The target was a DinB family protein from Flavobacteriaceae.

Target sequence: MKKFILTIIIFLISWNSFSQESDYLEAFLKKWDNSKEYLLDIAELMPEEYYSFKPTERQLSFSGQLEHINQNMTWINSDYIQQNKELDKTEFPTIKADIIKEISKSFDLVSENVKNLSDEKLKQKMSFFSGEMNLLQILNLIQDHVTHHRGQLIVYLNLKGIEPPPYRGW

Starting antibody Fv (H: heavy and L: light, each numbered sequentially; target residues have no prefix): VH: EVKLVESGGGLVKPGGSLKLSCAASGFTFRLYMMSWIRQTPEKRLEWVATIFPEYSAIYYPDSVKGRFTISKDNARNTLYLQMSSLRSGDTALYYCTRRAFPGFEIDVWGQGTTVTVSS VL: DVLMTQTPLSLPVSLGDQASISCRSSQSLPDPNAYENMEWYLQKPGQSPKLLIYKASNRASGVPDRFSGSGSGTDFTLKISRVEAEDLGVYYCFQRLNSPLTFGSGTKLEIK

Predicted structure:
């Protein structure tokens, strides 16, 4: 009787811990998928002749913003999520259709690797250029980085007289 | 073709100042971390300064901190190194360099510009 | 500061020989998050340095497969399986784990 009760208690404790980590990753992945589709909608709506558009001389072009978003997620995925020894050095494309394909691929690769993260990995402390961080903090950063630059791209669309897609940042 | 061209080197007396320039072309300059590396007369390579994209971080070794300032002009695709309070130990060939992304290895070097600090 | 000690300082070889250059750091570099901590550069006579190896063992674009890098912790090695005339120059190791970023003193590869 006491032995079975102890076994049940240990099992329930383990189950609750697993459920908490699953909830975080589920929330991240849901928002990440929406962020992907939102950015792809923005990229599709901008005519290719405007991909070189810069709001001011010191700001990135529309395609430069897309490149920057892609480079950041590719870097974080390779170096912090996968911790790859070898890096993909493929240059970012210059043609609209190829840019959209590359961004979609990069988002999907992040999703693939994030869903496989363990609780131990999420709490792993790492050396980052801004100081020591764990992987949870780095995942928050890549969501924030996409949101930050996507918000700027909405202004690019409006400056060219193009109606932005509906909000889908959840 | 990725290209980095330094200029602004010269002969300077101790305590003097110089500003080095590096003209960049063939890549999206604003997106890249850049560094200054110097090579002493003894052929040692020394890191001097690093600037991250968007001025998000700037780093110097203690030997130049407070005397040197790295900066980027994204409108002109130009990296700068402002040097003050120069010492004889600052005599070197100064390289402008690009840091790869991803990876941050030094993947492009300019030809260098010579700074000589002498009485 | 992390001191990077290269040996030998001068390496005379005959063309076609294998060459091996050692780099030892004064502190361990095997941080699981520090995959960018060791690189090798070649400076040919009259030229700027060029990247050969990044992340201790990855060849940069255009670097021949006769170049290989290895090592972890404090001990790192660059090997050239068959030395060619174009390989002559000064080899530098480089670490980026700890500020300040530091180079080795250099190894001059030259013909006997």
């Amino acid at each position: 009787m006491k032995k079975f009760i102890l076994t049940i208690i240990i099992f329930l404790i383990s189950w609750n811990s697993f459920s908490q980590e699953s909830d975080y990753l589920e929330a991240f992945l849901k928002k990440w998928d929406n962020s992907k589709e939102y950015l792809l909608d923005i990229a599709e709506l901008m005519p290719e002749e405007y991909y070189s558009f810069k709001p001011t001389e010191r700001q990135l072009s529309f395609s430069g913003q897309l490149e920057h978003i892609n480079q950041n997620m590719t870097w974080i995925n390779s170096d912090y999520i996968q911790q790859n020894k070898e890096l993909d050095k493929t240059e970012f494309p210059t043609i609209k259709a190829d840019i959209i394909k590359e961004i979609s691929k990069s988002f999907d690769l992040v999703s693939e690797n994030v869903k496989n993260l363990s609780d131990e990995k999420l709490k792993q402390k790492m050396s980052f250029f801004s100081g020591e961080m764990n992987l949870l903090q780095i995942l928050n950063l890549i969501q924030d980085h996409v949101t930050h630059h996507r918000g700027q791209l909405i202004v690019y669309l409006n400056l060219k007289g193009i109606e932005p897609p509906p909000y889908r940042g959840w | 073709e990725v290209k980095l061209v330094e200029s602004g080197g010269g002969l300077v007396k101790p305590g003097g100042s110089l500003k080095l320039s590096c003209a960049a072309s063939g890549f999206t300059f604003r997106l890249y971390m850049m560094s200054w590396i110097r090579q002493t007369p003894e052929k040692r390579l020394e890191w001097v300064a690093t600037i991250f994209p968007e001025y998000s971080a700037i780093y110097y070794p203690d030997s130049v901190k407070g005397r040197f300032t790295i900066s980027k002009d994204n409108a002109r695709n130009t990296l700068y190194l402002q040097m003050s309070s120069l010492r004889s130990g600052d005599t070197a060939l100064y390289y402008c360099t690009r840091r790869a992304f991803p990876g941050f290895e030094i993947d492009v070097w300019g030809q260098g510009t010579t700074v000589t600090v002498s009485s | 500061d992390v001191l990077m000690t290269q040996t030998p300082l001068s390496l005379p070889v005959s063309l076609g020989d294998q060459a091996s250059i050692s780099c030892r750091s004064s502190q361990s570099l095997p941080d699981p998050n520090a995959y960018e901590n060791m690189e090798w550069y070649l400076q040919k006579p009259g030229q700027s340095p060029k990247l050969l190896i990044y992340k201790a063992s990855n060849r940069a674009s255009g670097v021949p497969d006769r170049f290989s890098g290895s090592g972890s912790g404090t001990d790192f090695t660059l090997k050239i399986s068959r030395v060619e005339a174009e390989d002559l120059g000064v080899y530098y190791c480089f670490q980026r784990l700890n500020s300040p970023l530091t180079f080795g003193s250099g190894t001059k590869l030259e013909i006997k």

All structures and binding changes here were computational predictions, not experimental observations.

## Design 1

Predicted affinity after H:F52P and L:E36S fell sharply from that of the starting design, the initial reference. H:Phe52 in CDR-H2 had packed on Phe129, while L:Glu36 in CDR-L1 sat near the similarly charged Asp79. The variant could not be placed confidently. Serine should have eased the repulsion, but losing an aromatic ring and constraining the backbone with proline may have cost more.

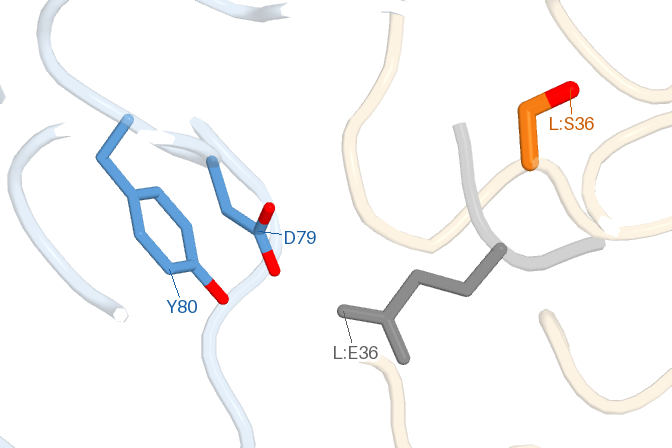
L:E36S near Asp79 and Tyr80, overlaid on the reference pose, with the old side chain gray, the new one orange and target residues blue. Each close-up shows one of several predicted models, with close polar atoms joined by dashes; the text follows the consensus of the predictions, so the two can differ.

## Design 2

With H:P102Y and H:G103D, the modelled hold on the target was far weaker. In CDR-H3, H:Pro102 had rested on Trp75 and Leu87 and hydrogen-bonded to Lys89 through its backbone, while H:Gly103 grazed Asp79. No reliable pose emerged. Larger side chains could have crowded this turn, and the new aspartate may have repelled Asp79.

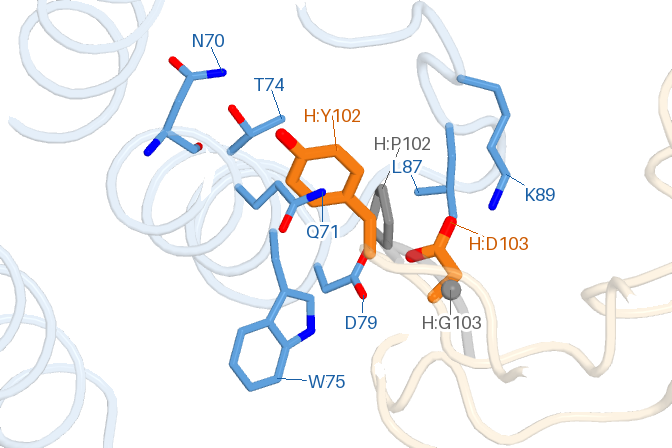
H:P102Y and H:G103D near Trp75, Asp79, Leu87 and Lys89, overlaid on the reference pose.

## Design 3

L:N33L with L:A56Q was predicted to be a major impairment. L:Asn33 in CDR-L1 had only brushed Gln83, Gln124 and Ser127, and L:Ala56 in CDR-L2 had no consistent target contact. Such sparse contacts did not explain the loss, and the variant's placement was uncertain.

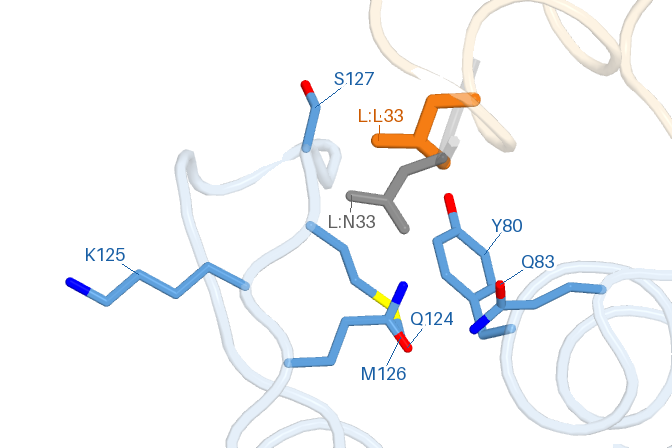
L:N33L near Gln83, Gln124 and Ser127.

## Design 4

Computed affinity after L:Y54F and L:K55M was greatly reduced. Framework residue L:Tyr54 had packed on Leu87 and Lys89. L:Lys55 in CDR-L2 had formed a salt bridge with Asp79, hydrogen-bonded to the Asn84 backbone and leaned on Lys85 and Leu87. The new pose was unreliable, but methionine cannot replace those polar bonds. That was a plausible cause, though the tyrosine's hydroxyl disappeared too.

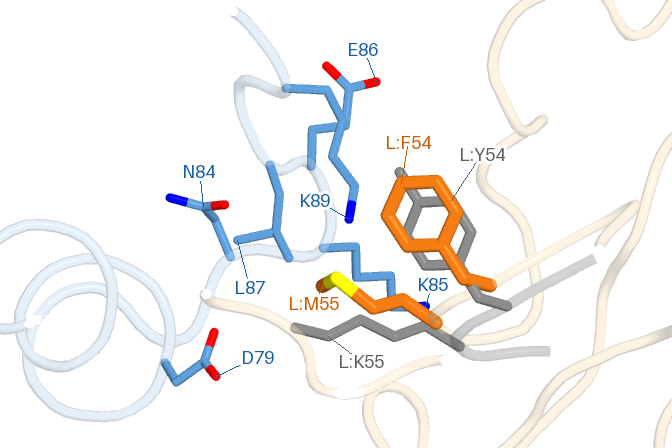
L:Y54F and L:K55M near Asp79, Asn84, Leu87 and Lys89.

## Design 5

In the L:P32Q variant, the predicted hold was essentially unchanged. This CDR-L1 proline had lightly touched Gln83 and Gln124, and glutamine found no steady partner. The position apparently contributed little in this pose, and the reference kept its proline.

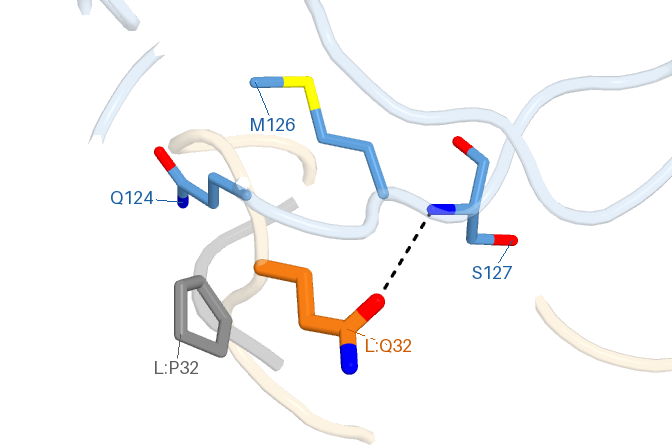
L:P32Q near Gln124, Met126 and Ser127.

## Design 6

H:T28Y with L:N33Q amounted to a large predicted setback. H:Thr28 in CDR-H1 had skimmed Leu60 and Glu67, and L:Asn33 was similarly peripheral. Both replacements added bulk, but without a trustworthy pose the contacts offered no clear explanation.

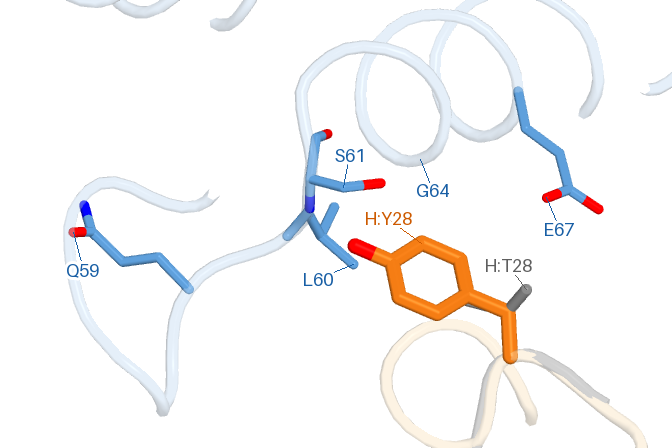
H:T28Y near Leu60 and Glu67, overlaid on the reference pose.

## Design 7

Expected affinity dropped after H:F52L and H:F104I. H:Phe52 had lain against Phe129, and H:Phe104 in CDR-H3 against Trp75. Both sites stayed hydrophobic, yet the complex could not be modelled with confidence. Shape may therefore have mattered, and this was another loss involving removal of the H:Phe52 ring, again alongside a second change.

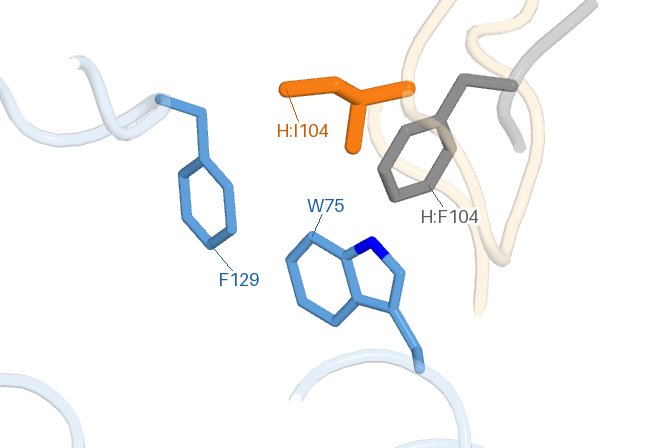
H:F104I near Trp75 and Phe129.

## Design 8

With H:G103H and L:Y35K, the binder's computed grip was much weaker. H:Gly103 had sat at the edge of Asp79, Leu87 and Lys89, while L:Tyr35 in CDR-L1 just reached Asp79. Lysine might have complemented that acid, but no convincing pose appeared. Taken with design 2, this suggested little room for a side chain at H:Gly103, without isolating it.

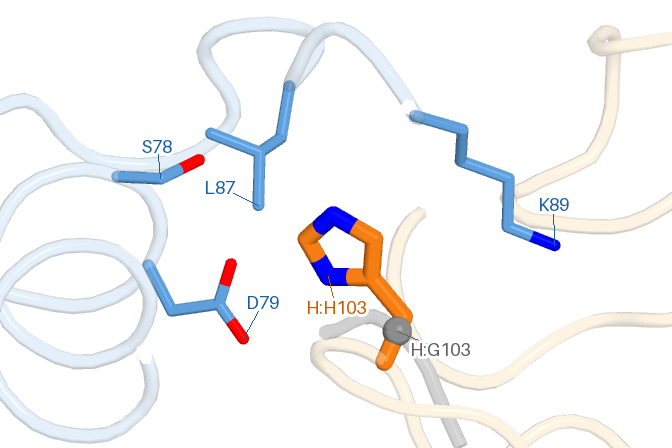
H:G103H near Asp79, Leu87 and Lys89.

## Design 9

L:Y54H alone was a severe impairment in the prediction. The tyrosine had packed against Leu87 and Lys89 in a target loop, whereas the histidine variant had no dependable placement. A smaller, more polar ring probably covered their hydrocarbon portions less well. Since the position mattered by itself, design 4 could not simply be blamed on the lost lysine.

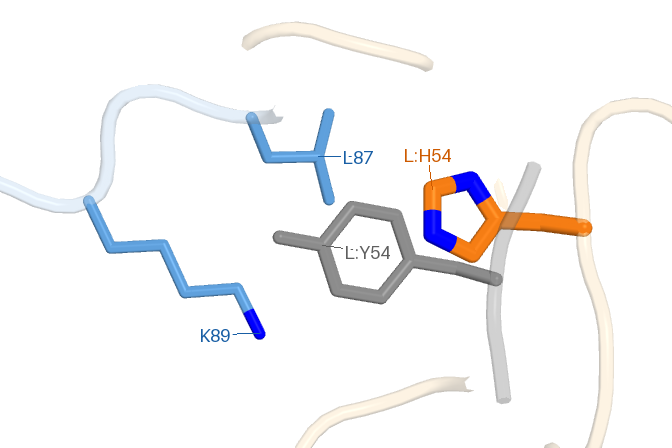
L:Y54H near Leu87 and Lys89.

## Design 10

Modelled affinity after H:T28V and L:S57R was far lower. H:Thr28 had made only glancing contact with Leu60 and Glu67, as had L:Ser57 in CDR-L2 with Lys85. Valine kept threonine's size but lacked its hydroxyl, and arginine brought positive charge near a lysine. With the pose unresolved, neither could be singled out.

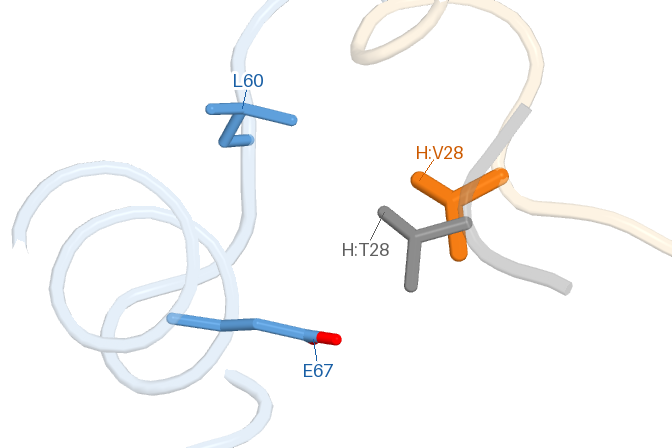
H:T28V near Leu60 and Glu67.

## Design 11

The H:L31N and L:S57Q variant was predicted to hold the target far less tightly. H:Leu31 in CDR-H1 had nestled against Leu60, Glu67 and His68, a patch that polar asparagine would probably cover poorly. Glutamine also lengthened the side chain near Lys85. The variant's position on the target remained doubtful.

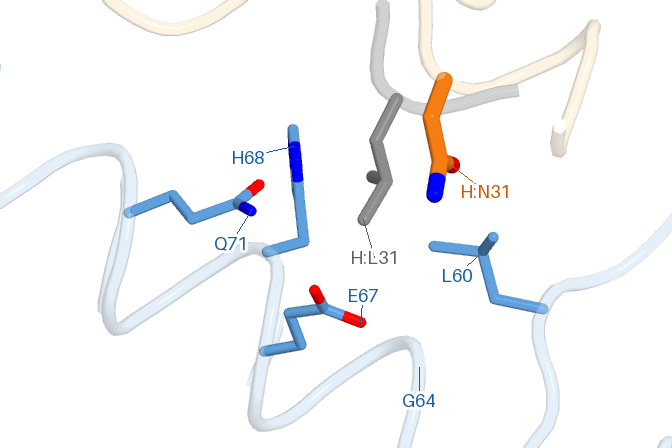
H:L31N near Leu60, Glu67 and His68.

## Design 12

H:P102H with L:S57D brought a large predicted loss and no credible pose. Histidine removed the compact proline ring from Trp75 and Leu87, as tyrosine had in design 2. Aspartate could have paired with Lys85, but positive, neutral and negative replacements for L:Ser57 had now all accompanied losses. Charge alone did not explain that pattern, and each had a companion change.

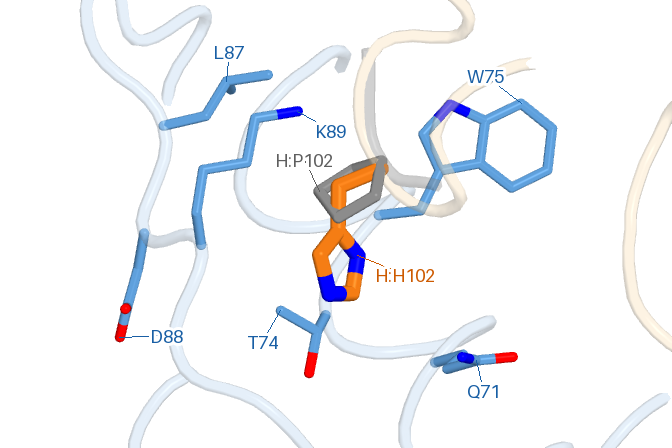
H:P102H near Trp75, Leu87 and Lys89, overlaid on the reference pose.

## Design 13

Predicted affinity after H:R30G and L:Y35S rose greatly, making this the new reference. H:Arg30 in CDR-H1 had hydrogen-bonded to the Arg58 backbone and packed on Gln59 and Leu60, whereas glycine merely grazed Leu60. Serine gave up L:Tyr35's faint contact with Asp79.

The binder shifted on the target. H:Met33 now packed on Phe129, H:Pro53 met His68, and H:Glu54 hydrogen-bonded to His145. In exchange, H:Tyr59 lost its hydrogen bond to the Phe129 backbone and H:Pro102 left Trp75. Trimming bulky side chains seemingly allowed a better overall fit, though the two contributions could not be separated.

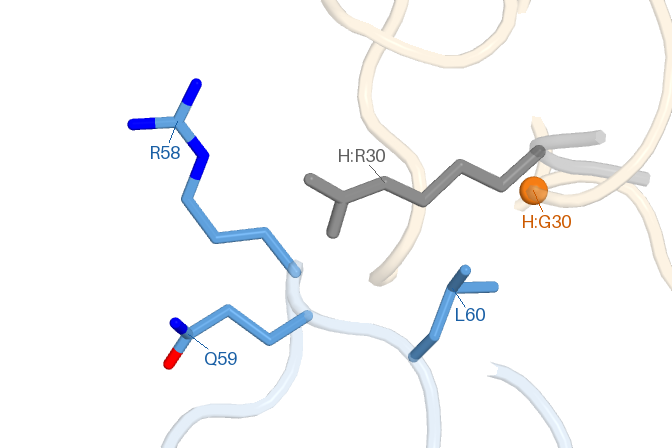
H:R30G near Arg58, Gln59 and Leu60.

## Design 14

In the L:D31L variant, the modelled hold was stronger. This CDR-L1 aspartate had scarcely reached Met126 on a target strand, while leucine packed against it. A hydrophobic partner likely suited methionine better than a carboxylate, which is costly to strip of water. The change joined the reference.

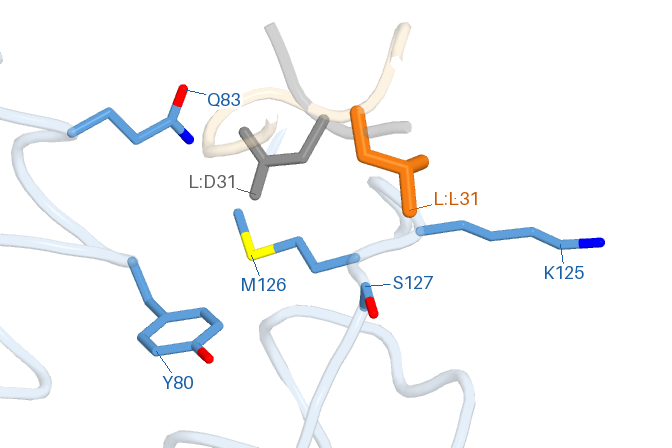
L:D31L near Lys125, Met126 and Ser127.

## Design 15

H:Y55E with H:F104L was a predicted improvement, and both were carried forward. In CDR-H2, H:Tyr55 had packed on Arg58, and glutamate turned that contact into a salt bridge. H:Leu104 kept the packing on Trp75 and Phe129 that phenylalanine had made in the reference, so an aromatic ring was not required there.

H:Pro102 also regained Trp75 and L:Arg96 formed a salt bridge with Asp79, while L:Pro32 lost Gln124 and L:Leu97 lost Ser127. The new charge pairs plausibly helped, but neither change was tested alone.

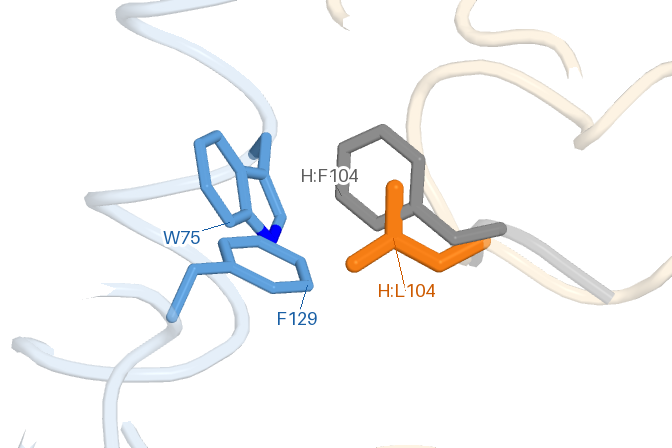
H:F104L near Trp75 and Phe129.

## Design 16

Computed affinity declined after H:L31V and L:E36P, so neither was kept. Valine touched the same residues as leucine (Leu60, Gly64, Glu67 and His68), though perhaps less fully. Proline removed the like charge near Asp79 but made no lasting contact. L:Ser35 gained packing and a hydrogen bond at Lys85, and L:Leu97 returned to Ser127, but the L:Arg96 salt bridge to Asp79 was lost. As in design 1, removing the apparent repulsion as part of a paired change brought no net benefit.

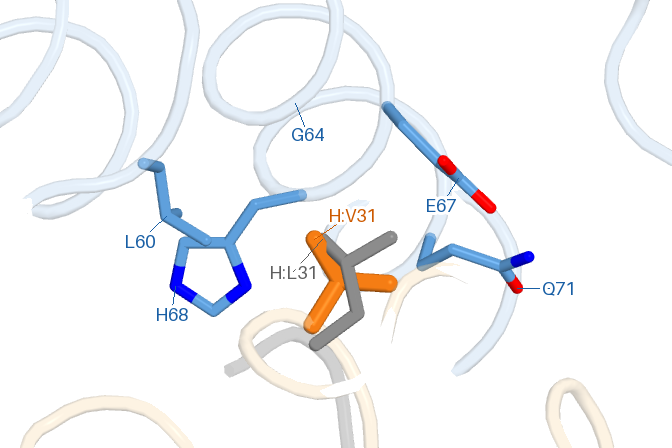
H:L31V near Leu60, Gly64, Glu67 and His68.

## Design 17

With H:E54H, the expected hold was weaker, and the reference stood. This CDR-H2 glutamate had hydrogen-bonded to His68, His145 and His149, whereas histidine only brushed His148. A carboxylate probably suited that cluster of donors better than another imidazole. L:Pro32 picked up Gln83, but L:Arg96 again lost its salt bridge to Asp79.

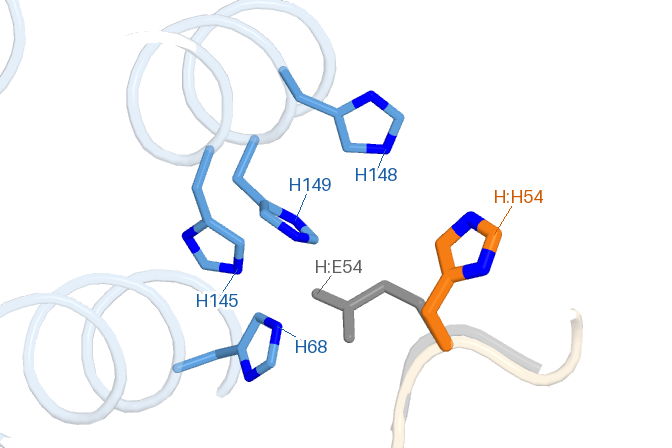
H:E54H near His68, His145, His148 and His149.

## The final design and the target's preferences

Design 15 was the best overall, predicted to bind far better than the start and with a confidently modelled interface. It carried H:R30G, H:Y55E, H:F104L, L:D31L and L:Y35S.

Final sequences: VH: EVKLVESGGGLVKPGGSLKLSCAASGFTFGLYMMSWIRQTPEKRLEWVATIFPEESAIYYPDSVKGRFTISKDNARNTLYLQMSSLRSGDTALYYCTRRAFPGLEIDVWGQGTTVTVSS VL: DVLMTQTPLSLPVSLGDQASISCRSSQSLPLPNASENMEWYLQKPGQSPKLLIYKASNRASGVPDRFSGSGSGTDFTLKISRVEAEDLGVYYCFQRLNSPLTFGSGTKLEIK

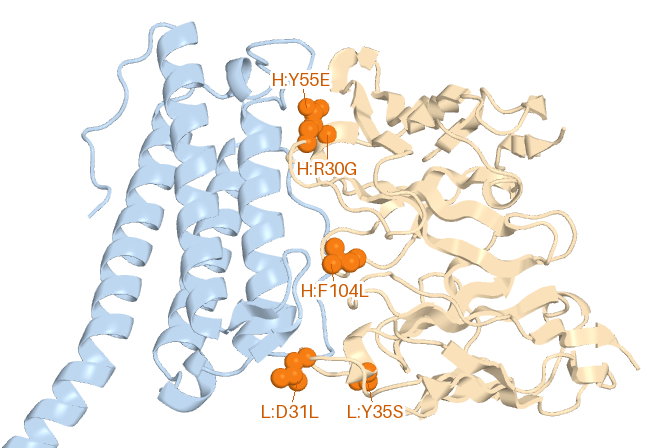
The final complex, with the target pale blue, the binder pale orange and side chains differing from the start as orange spheres.

The predictions favored hydrophobic coverage of Trp75 by H:Phe101, H:Pro102 and H:Leu104, and of Phe129 by H:Met33, H:Phe52, H:Tyr59, H:Leu104 and L:Leu97. They also favored leucine at H:31 against Leu60 and the neighboring helix, leucine at L:31 against Met126, and tyrosine at L:54 against Lys89.

Around that packing, the preferred arrangement placed acids at H:54 for the histidine cluster, H:55 for Arg58 and H:105 for Lys89, with basic L:Lys55 and L:Arg96 meeting Asp79. Small residues at H:30 and L:35 were favored as a pair. Single changes gave the clearest support, which covered H:Glu54, L:Leu31 and L:Tyr54.

The predictions argued against histidine at H:54 or L:54. More tentatively, because the changes came in pairs, they discouraged enlarging H:Pro102, H:Gly103 or L:Ser57, and replacing H:Leu31, H:Phe52 or L:Lys55. Even lightly contacting H:Thr28 and L:Asn33, and seemingly repulsive L:Glu36, were altered only in designs that fared worse, so the evidence favored leaving them in place.